User: How can a nanobody grip a patch of bacterial thioredoxin where an exposed tryptophan and a methionine lie among acidic side chains and open stretches of backbone?

The target sequence is MAKIELTKENFAQEVLQSDKPVLIDFWASWCGPCKMLSPVIDQLAEEAVDFKVASVDTEDQMDLAVSHNITSIPCLVVYKDGKEVNRSVGFIPKEKILELVNA

The starting nanobody is QVQLQESGGGLVQAGGSLRLSCAASGSNFILRPSGWYRQAPGKQRELVAVIRSGRTDYADSVKGRFTISRDNAKNTVYLQMDSLRPEDTAVYYCNAWISLGDGRLYWGQGTQVTVSS

Co-folded model of the target and the binder:
Amino acid sequence: MAKIELTKENFAQEVLQSDKPVLIDFWASWCGPCKMLSPVIDQLAEEAVDFKVASVDTEDQMDLAVSHNITSIPCLVVYKDGKEVNRSVGFIPKEKILELVNA
Amino acid sequence: QVQLQESGGGLVQAGGSLRLSCAASGSNFILRPSGWYRQAPGKQRELVAVIRSGRTDYADSVKGRFTISRDNAKNTVYLQMDSLRPEDTAVYYCNAWISLGDGRLYWGQGTQVTVSS
């Protein structure tokens, strides 16, 4: 499954109206720990069956980060049934990300 | 370590102009996407303008009247507000992402802009 790039324009369709849980990675290219997390997120996007994997580039989509009260990146956010259900700040390994999604 | 301080707010008659400044102070940081938000009494905070590497974006309600700019030598973000209207009355907040390895979002304290008719 391809990783979904989120914008203000597609957020409702891809996240709020999703039939599956959505894992969202808030990141930026100038953020070191974000770059460490990126390969893990890409691997999850390829392997995921029961959830969607998406990302928000905070350089491009600052208002999405602000509206989610993101004050530190990387930050992972999980949506289910159109509502945020979990979040985690900072780098975490794949196993912990799966726990975050399935909680 | 990083502090944002707004200045330049005040009372102005409709049709007038104000220039807001947001100075970032501290050490060992790189200023990244920066913006201005505003909040009128009883309203939700709303985006006014954003500046980032080579791009600016504005809320529809302020396009053509407001201009965001940044002086990287001074670590200062500006909002030039022209043709002000009473509905522009709000507390204006600057914010900025700051690179210190990871990324963190900082907010200023806010500056009041009041536009009288």
């Amino acid at each position: 499954m391809a990783k979904i790039e989120l914008t203000k324009e597609n957020f409702a369709q891809e996240v709020l109206q999703s039939d599956k849980p959505v894992l969202i990675d808030f990141w930026a290219s100038w953020c070191g720990p974000c770059k460490m997390l990126s390969p893990v997120i890409d691997q999850l996007a390829e392997e995921a069956v029961d959830f969607k994997v998406a990302s928000v580039d905070t350089e491009d989509q600052m208002d999405l980060a602000v509206s989610h009260n993101i004050t530190s990146i990387p930050c992972l956010v999980v949506y289910k049934d159109g509502k945020e259900v979990n979040r985690s700040v900072g780098f975490i390994p794949k196993e912990k990300i799966l726990e975050l999604v399935n909680a | 370590q990083v502090q944002l301080q707004e200045s330049g707010g005040g009372l102005v008659q409709a049709g007038g102009s104000l220039r807001l400044s947001c100075a970032a102070s501290g050490s060992n940081f790189i200023l990244r996407p920066s913006g201005w938000y505003r909040q009128a009494p009883g309203k939700q905070r709303e985006l006014v303008a954003v500046i980032r590497s080579g791009r600016t974006d504005y809320a529809d309600s302020v396009k053509g009247r407001f201009t965001i700019s940044r002086d990287n030598a001074k670590n200062t973000v500006y909002l030039q507000m022209d043709s002000l209207r009473p509905e522009d009355t709000a507390v204006y907040y600057c914010n900025a992402w700051i690179s210190l390895g990871d990324g963190r979002l900082y907010w200023g304290q806010g500056t009041q802009v009041t536009v009288s008719s």

Expert: It has to cover the nonpolar groups while giving the polar ones partners to replace water. All structures and binding outcomes here are computer predictions based on a model's assessment of the interface, not measurements.

Numbering runs sequentially along each chain, not by an antibody scheme, and residues are the binder's unless marked as the target's. Initially, CDR3 runs from target Trp30 across to target Thr71 and Ile73. CDR1 meets target Trp30 and Glu59, CDR2 faces target Glu59, Asp60 and Met62, and the framework covers target Asp63 and Val66. Each trial is compared with the parent sequence, the best design so far.

User: What does p.Arg32Leu/p.Ser99Gly/p.Gly101Val do?

Expert: This variant is predicted to bind far more weakly. In the parent sequence, Arg32 in CDR1 and Ser99 in CDR3 rest against target Trp30, while Gly101 forms a backbone hydrogen bond with target Gly32. The variant has no reliable modelled placement, so its contacts are unknown.

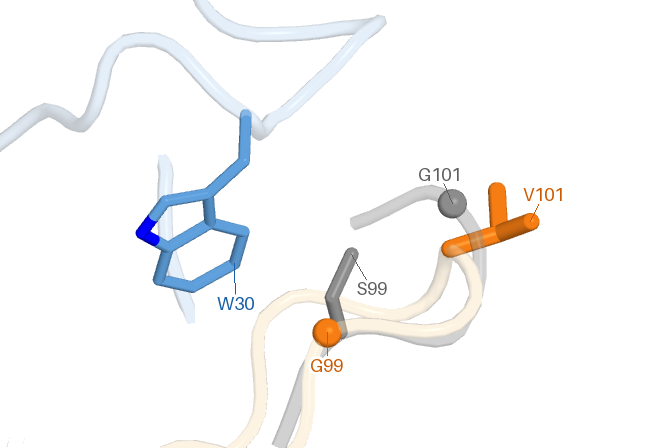
Mutations p.Ser99Gly/p.Gly101Val near target Trp30, with old side chains gray, new ones orange and target residues blue. Here and below, any dashes link polar atoms that lie close in one sampled model; the description keeps to bonds found in a majority of the models.

User: And p.Arg32Asn/p.Arg52Asn?

Expert: The pair is predicted to be severely damaging. Arg52 in CDR2 normally forms a salt bridge with target Asp60 and hydrogen-bonds to the backbone of target Glu59. No dependable complex emerges, but short, neutral asparagines plausibly lack the reach and charge that suit this acidic region.

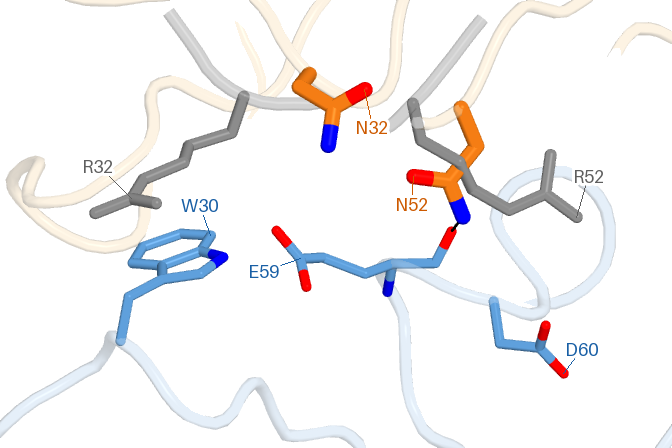
Mutations p.Arg32Asn/p.Arg52Asn with target Trp30, Glu59 and Asp60.

User: What about p.Arg32Trp/p.Ser99Val/p.Gly101Ser?

Expert: A much weaker binder is expected. Both contacts with target Trp30 are handed to more hydrophobic residues, and the glycine bonded to target Gly32 acquires a side chain. The resulting arrangement is too uncertain to show which mutation matters.

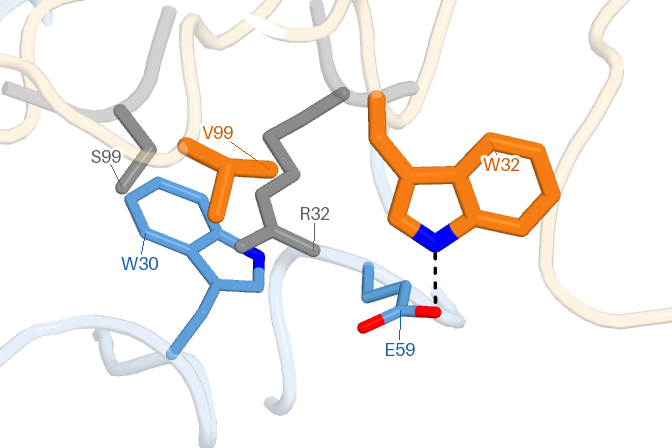
Mutations p.Arg32Trp/p.Ser99Val beside target Trp30 and Glu59.

User: How does p.Arg104Gln/p.Leu105Gln fare in CDR3?

Expert: It is predicted to bind much more weakly. Position 104 only grazes target Thr71 and Ser72 either way. Gln105 keeps leucine's packing and backbone bond with target Thr71, and even adds a hydrogen bond to the backbone of target Ile70. These contacts do not explain the drop.

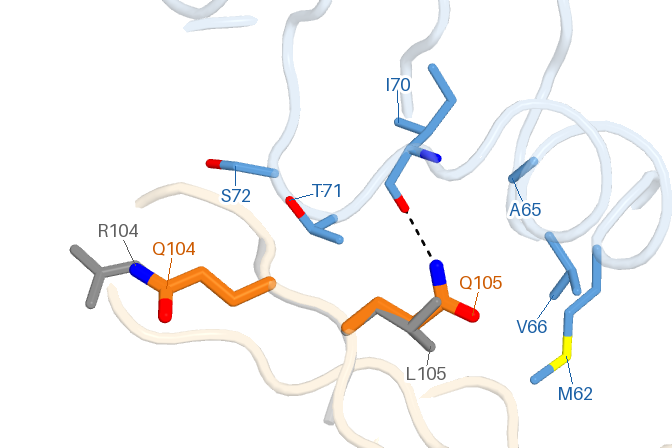
Mutations p.Arg104Gln/p.Leu105Gln with target Ile70, Thr71 and Ser72.

User: What happens with p.Arg32Lys/p.Ser99Leu/p.Arg104Thr?

Expert: The set is predicted to be highly damaging. Lys32 and Leu99 still lie against target Trp30, and Thr104 remains peripheral. However, Gly101 loses its bond to target Gly32 and Asp102 leaves target Pro33, suggesting that the CDR3 tip shifts.

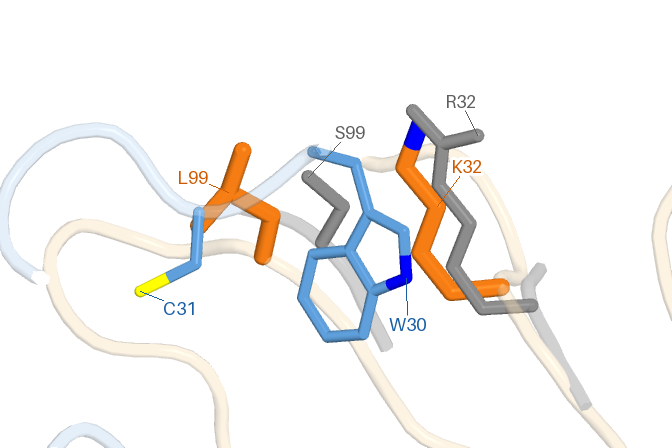
Mutations p.Arg32Lys/p.Ser99Leu near target Trp30 and Cys31.

User: And p.Arg55Thr/p.Arg104Asn?

Expert: This is expected to be a weaker binder. Asn104 gains a hydrogen bond to target Ser72, but Thr55 in CDR2 gives up arginine's salt bridge with target Asp60. The lost charge pairing may outweigh the new bond.

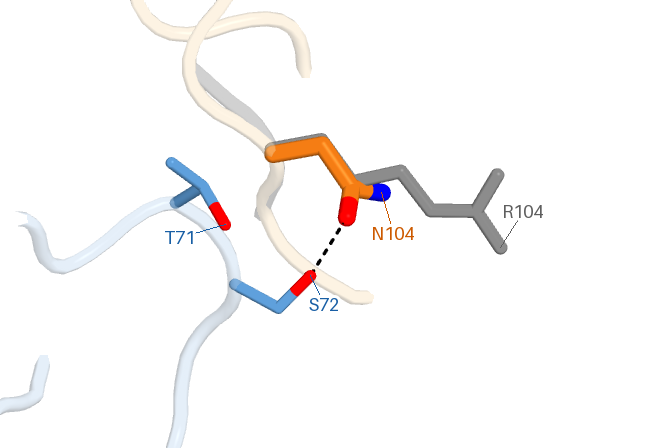
Mutation p.Arg104Asn with target Thr71 and Ser72.

User: What does p.Ser34Asp/p.Ser53Glu/p.Asp102Trp give?

Expert: It is predicted to bind far more weakly. The faint contacts of Ser34 with target Met62 and Ser53 with target Glu59 disappear. Trp102 sits against target Pro33 as aspartate does, while Trp97 loses target Thr71. A carboxylate near the nonpolar methionine could be costly, though this trial does not isolate it.

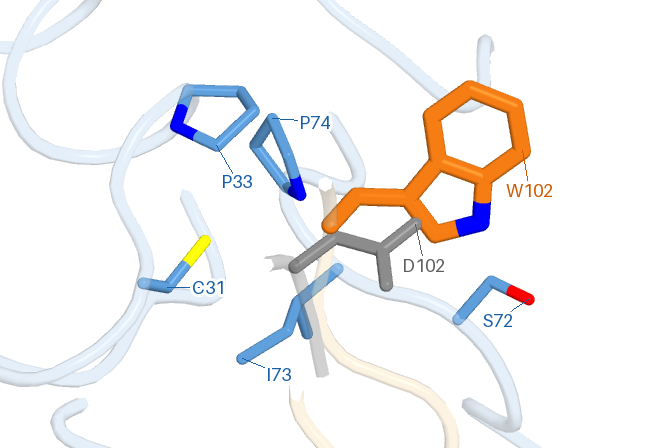
Mutation p.Asp102Trp near target Pro33, Ile73 and Pro74.

User: What about p.Ser34Ala/p.Ser99Leu?

Expert: A much weaker binder is expected. Ala34 still skims target Met62 and Leu99 meets target Trp30, but the CDR3 tip again loses target Gly32 and Pro33. Both variants carrying Leu99 share this loss, which points to the leucine as a likely cause.

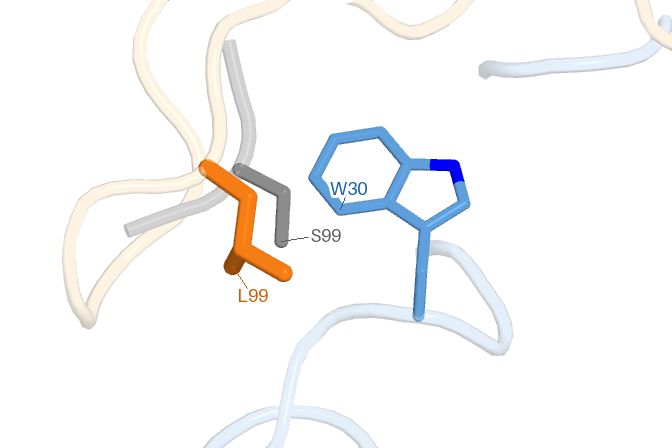
Mutation p.Ser99Leu beside target Trp30.

User: How does p.Asp57Thr/p.Ile98Val fare?

Expert: It is predicted to bind more tightly and becomes the parent sequence. Position 57 in CDR2 has no lasting target contact before or after, and position 98 in CDR3 only brushes target Trp30. The contacts leave this gain unexplained.

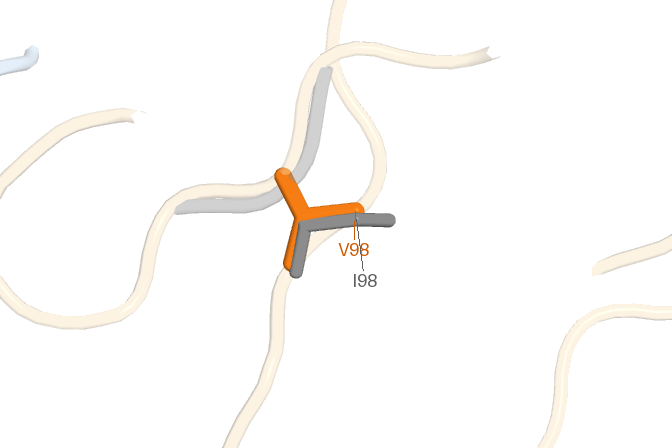
Mutation p.Ile98Val, with no target residue near enough to draw.

User: And p.Ser99Val/p.Gly103Asp/p.Leu105Val?

Expert: Together they are predicted to be severely damaging. In the parent sequence, Gly103 and Leu105 pair backbone to backbone with target Ile73 and Thr71, and Ser99 touches target Trp30. The new side chains may disturb that pairing, but the variant cannot be placed with confidence.

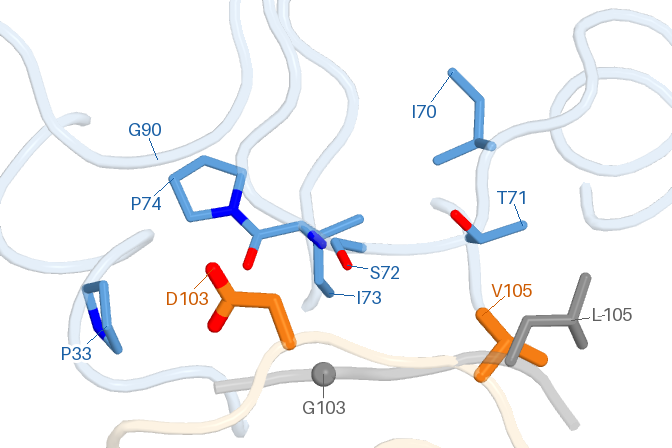
Mutations p.Gly103Asp/p.Leu105Val with target Thr71, Ser72 and Ile73.

User: What happens with p.Ser99Val/p.Gly101His/p.Arg104Gln?

Expert: The variant is predicted to bind much more weakly. Val99 stays against target Trp30 and Gln104 remains marginal, but His101 lacks the backbone bond to target Gly32. Glycine may allow a turn or close approach that is difficult with a side chain.

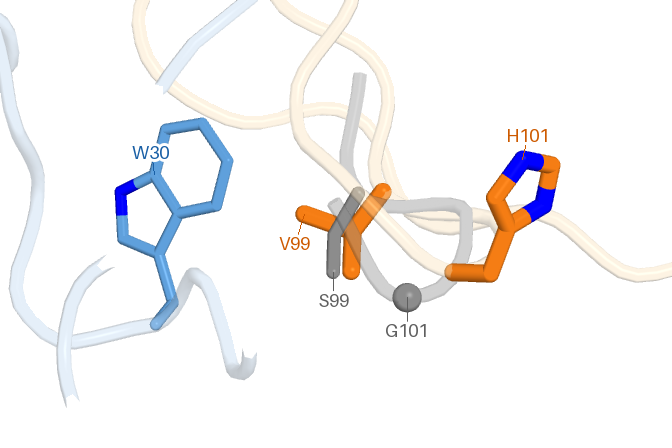
Mutations p.Ser99Val/p.Gly101His near target Trp30.

User: What does p.Ser34Ala/p.Ser53Asp/p.Ser99Asp do?

Expert: The combination is predicted to be advantageous, and all three mutations enter the parent sequence. Like the serines they replace, Ala34 and Asp53 graze target Met62 and Glu59, and Asp99 lies against target Trp30. Framework Tyr37 gains contact with target Met62. The CDR3 tip keeps its hold, so small, polar aspartate may fit position 99 better than leucine, although no single mutation can take the credit.

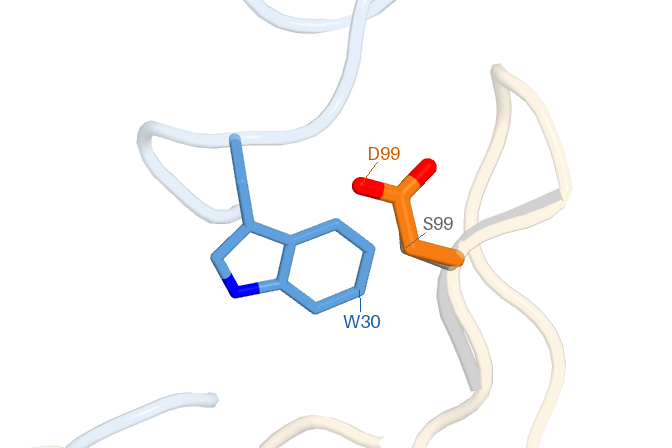
Mutation p.Ser99Asp beside target Trp30.

User: What about p.Val50Ile/p.Arg52Asn?

Expert: This is expected to be a far weaker binder. Ile50 reaches target Asp63 as well as target Met62, while Asn52 keeps the bond to the backbone of target Glu59 but loses the salt bridge with target Asp60. Tyr37 and Asn95 come away from target Met62. New contacts, Arg32 with target Glu59 and binder Pro33 with target Met62, apparently fail to compensate.

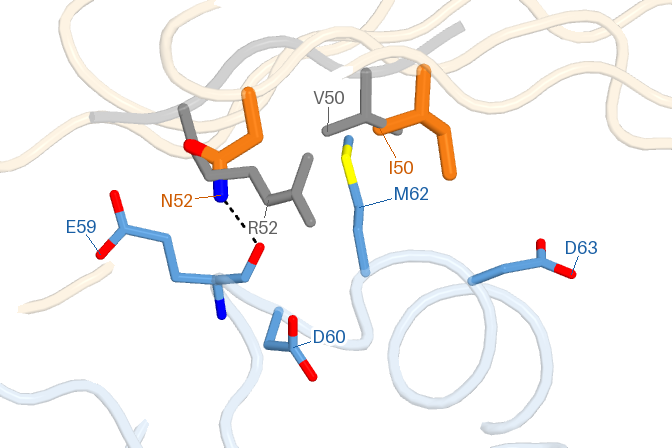
Mutations p.Val50Ile/p.Arg52Asn with target Glu59, Asp60, Met62 and Asp63.

User: And p.Pro33Ala/p.Val98Ile?

Expert: A stronger binder is expected, and it becomes the parent sequence. Ala33 in CDR1 keeps the packing against target Glu59 and adds a hydrogen bond to it through its own backbone, plausibly using the amide hydrogen that proline lacks. Trp97 gains a bond to the backbone of target Thr58, while Arg52 loses its bond to that of target Glu59. The restored Ile98 still only brushes target Trp30, so its share is unclear.

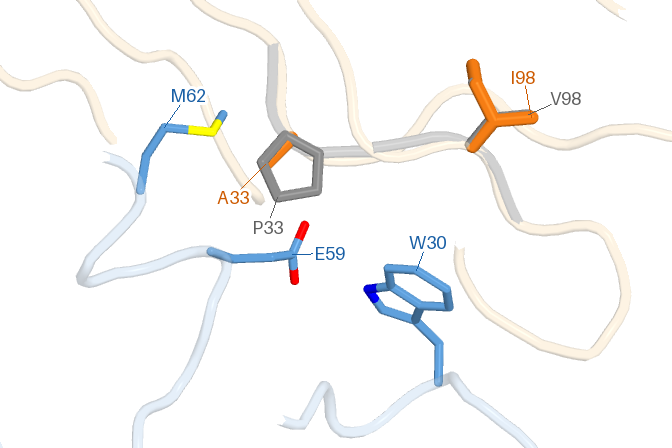
Mutations p.Pro33Ala/p.Val98Ile with target Trp30, Glu59 and Met62.

User: How does p.Val50Ala/p.Asp102Gly/p.Gly103Ile fare?

Expert: It is predicted to be highly damaging. Ile103 retains the backbone bond with target Ile73 and adds packing there and on target Trp30 and Cys31. But Ala50 loses target Met62 and Gly102 loses target Pro33. The Ala33 hydrogen bond also goes, as does packing by Leu47 and Asn95, suggesting a poorer overall fit.

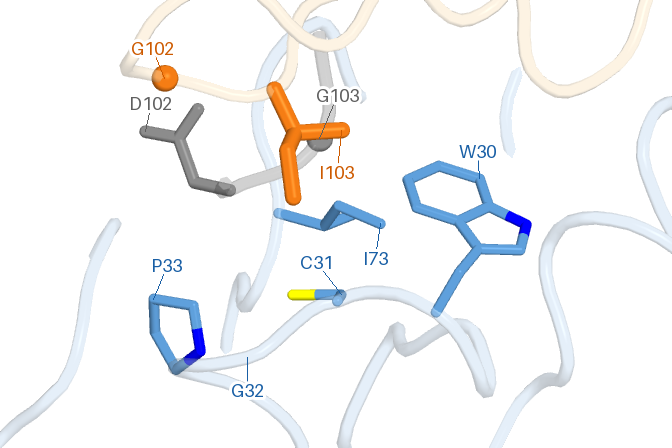
Mutations p.Asp102Gly/p.Gly103Ile near target Trp30, Cys31, Pro33 and Ile73.

User: What does p.Asn95Val/p.Trp97Ser/p.Gly101Asp give?

Expert: It is predicted to bind far more weakly. Trp97 in CDR3 normally nestles among target Trp30, Thr58, Met62, Ile70, Thr71 and Ile73, a space serine is unlikely to fill. No trustworthy complex is modelled, and altering Asn95 beside target Met62 or Gly101 beside target Gly32 may also contribute.

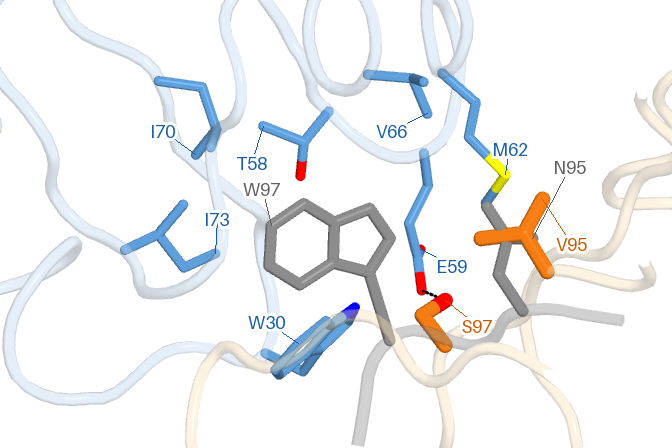
Mutations p.Asn95Val/p.Trp97Ser with target Trp30, Thr58, Met62 and Ile73.

User: And p.Gly101Glu/p.Arg104Phe/p.Leu105Phe?

Expert: A much weaker binder is expected. Phe104 meets target Ser72, as Arg104 now does, and Phe105 keeps target Thr71 while reaching target Met62 and Val66. Yet Asn95 and Trp97 lose that methionine, perhaps crowded out by the ring. Glu101 also forfeits the backbone bond to target Gly32, and Asp102 leaves target Pro33.

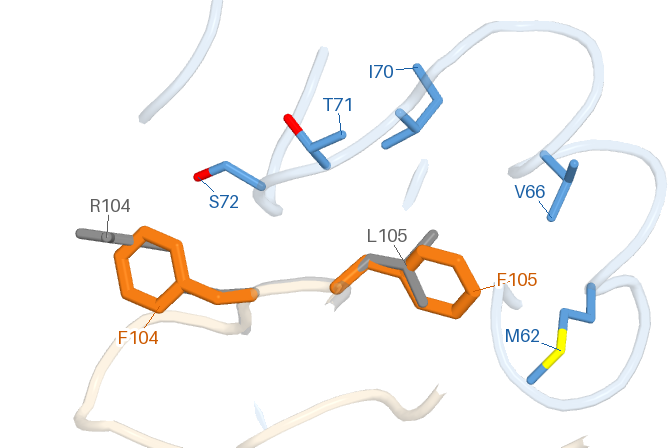
Mutations p.Arg104Phe/p.Leu105Phe with target Met62, Val66, Thr71 and Ser72.

User: What happens with p.Arg32Glu/p.Arg52Lys?

Expert: The variant is predicted to bind more weakly. Glu32 still touches target Trp30 but brings a negative charge close to target Glu59. Lys52 forms its salt bridge with that glutamate instead of target Asp60. Either the repulsion or the change of partner could be responsible.

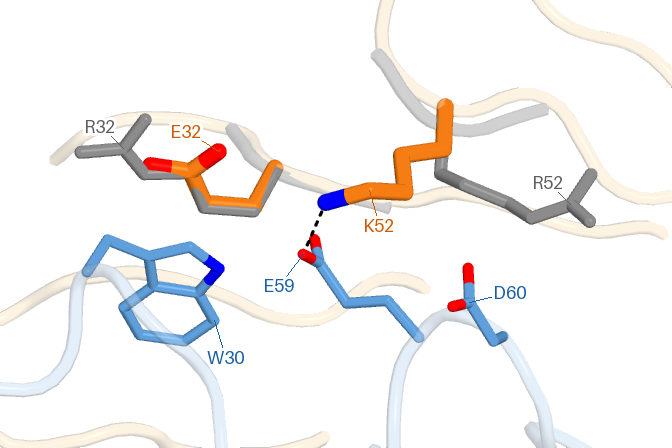
Mutations p.Arg32Glu/p.Arg52Lys with target Trp30, Glu59 and Asp60.

User: What about p.Trp97Thr/p.Gly103Met?

Expert: The pair is predicted to be severely damaging. Threonine removes the indole that packs among target Trp30, Met62 and Ile73, and methionine adds bulk where the backbone pairs with target Ile73. With no credible bound arrangement, both remain possible causes.

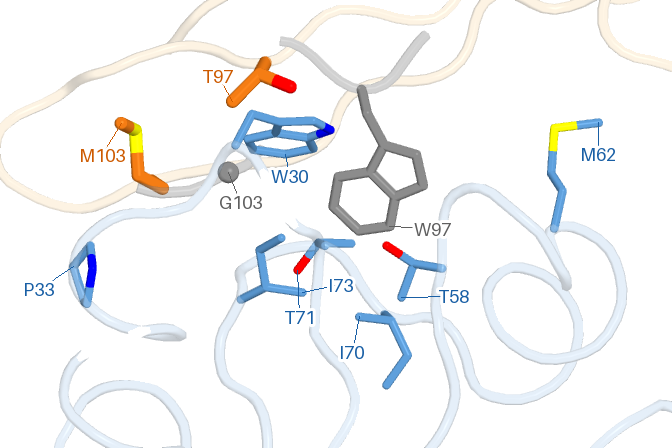
Mutations p.Trp97Thr/p.Gly103Met near target Trp30, Thr58, Met62 and Ile73.

User: Which design is best overall?

Expert: The one carrying p.Pro33Ala/p.Ser34Ala/p.Ser53Asp/p.Asp57Thr/p.Ser99Asp, with position 98 back to isoleucine. It is predicted to bind much more tightly than the starting nanobody, with a confidently modelled interface.

Its sequence is QVQLQESGGGLVQAGGSLRLSCAASGSNFILRAAGWYRQAPGKQRELVAVIRDGRTTYADSVKGRFTISRDNAKNTVYLQMDSLRPEDTAVYYCNAWIDLGDGRLYWGQGTQVTVSS

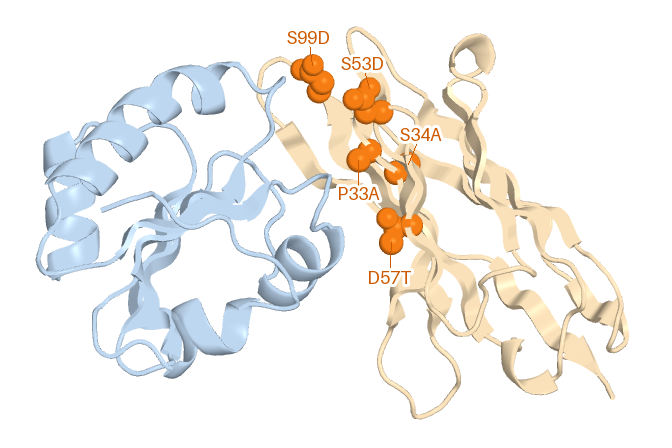
The final complex, with the target pale blue, the binder pale orange and side chains that differ from the start as orange spheres.

User: What does this target want from a binder?

Expert: The predictions favor a large aromatic residue, Trp97, between target Trp30, Met62 and Ile73. Around it, Tyr37, Val50 and Asn95 cover target Met62, while Tyr37, Leu47 and Trp107 together cover target Asp63 and Val66. They also favor a CDR3 whose backbone pairs with target Gly32, Ile73 and Thr71, through glycines at 101 and 103 and leucine at 105. Arginines at 52 and 55 suit target Asp60, Ala33 offers its backbone to target Glu59, and Arg32 and a small polar residue at 99 flank target Trp30.

They disfavor shrinking Trp97, adding side chains at 101 or 103, placing leucine or valine at 99, and removing positive charge opposite the target's acidic residues. Because the mutations come in groups, these preferences are inferences. Overall, the predicted gains come from modest changes around an intact core, and an extra contact is little help when established ones are lost.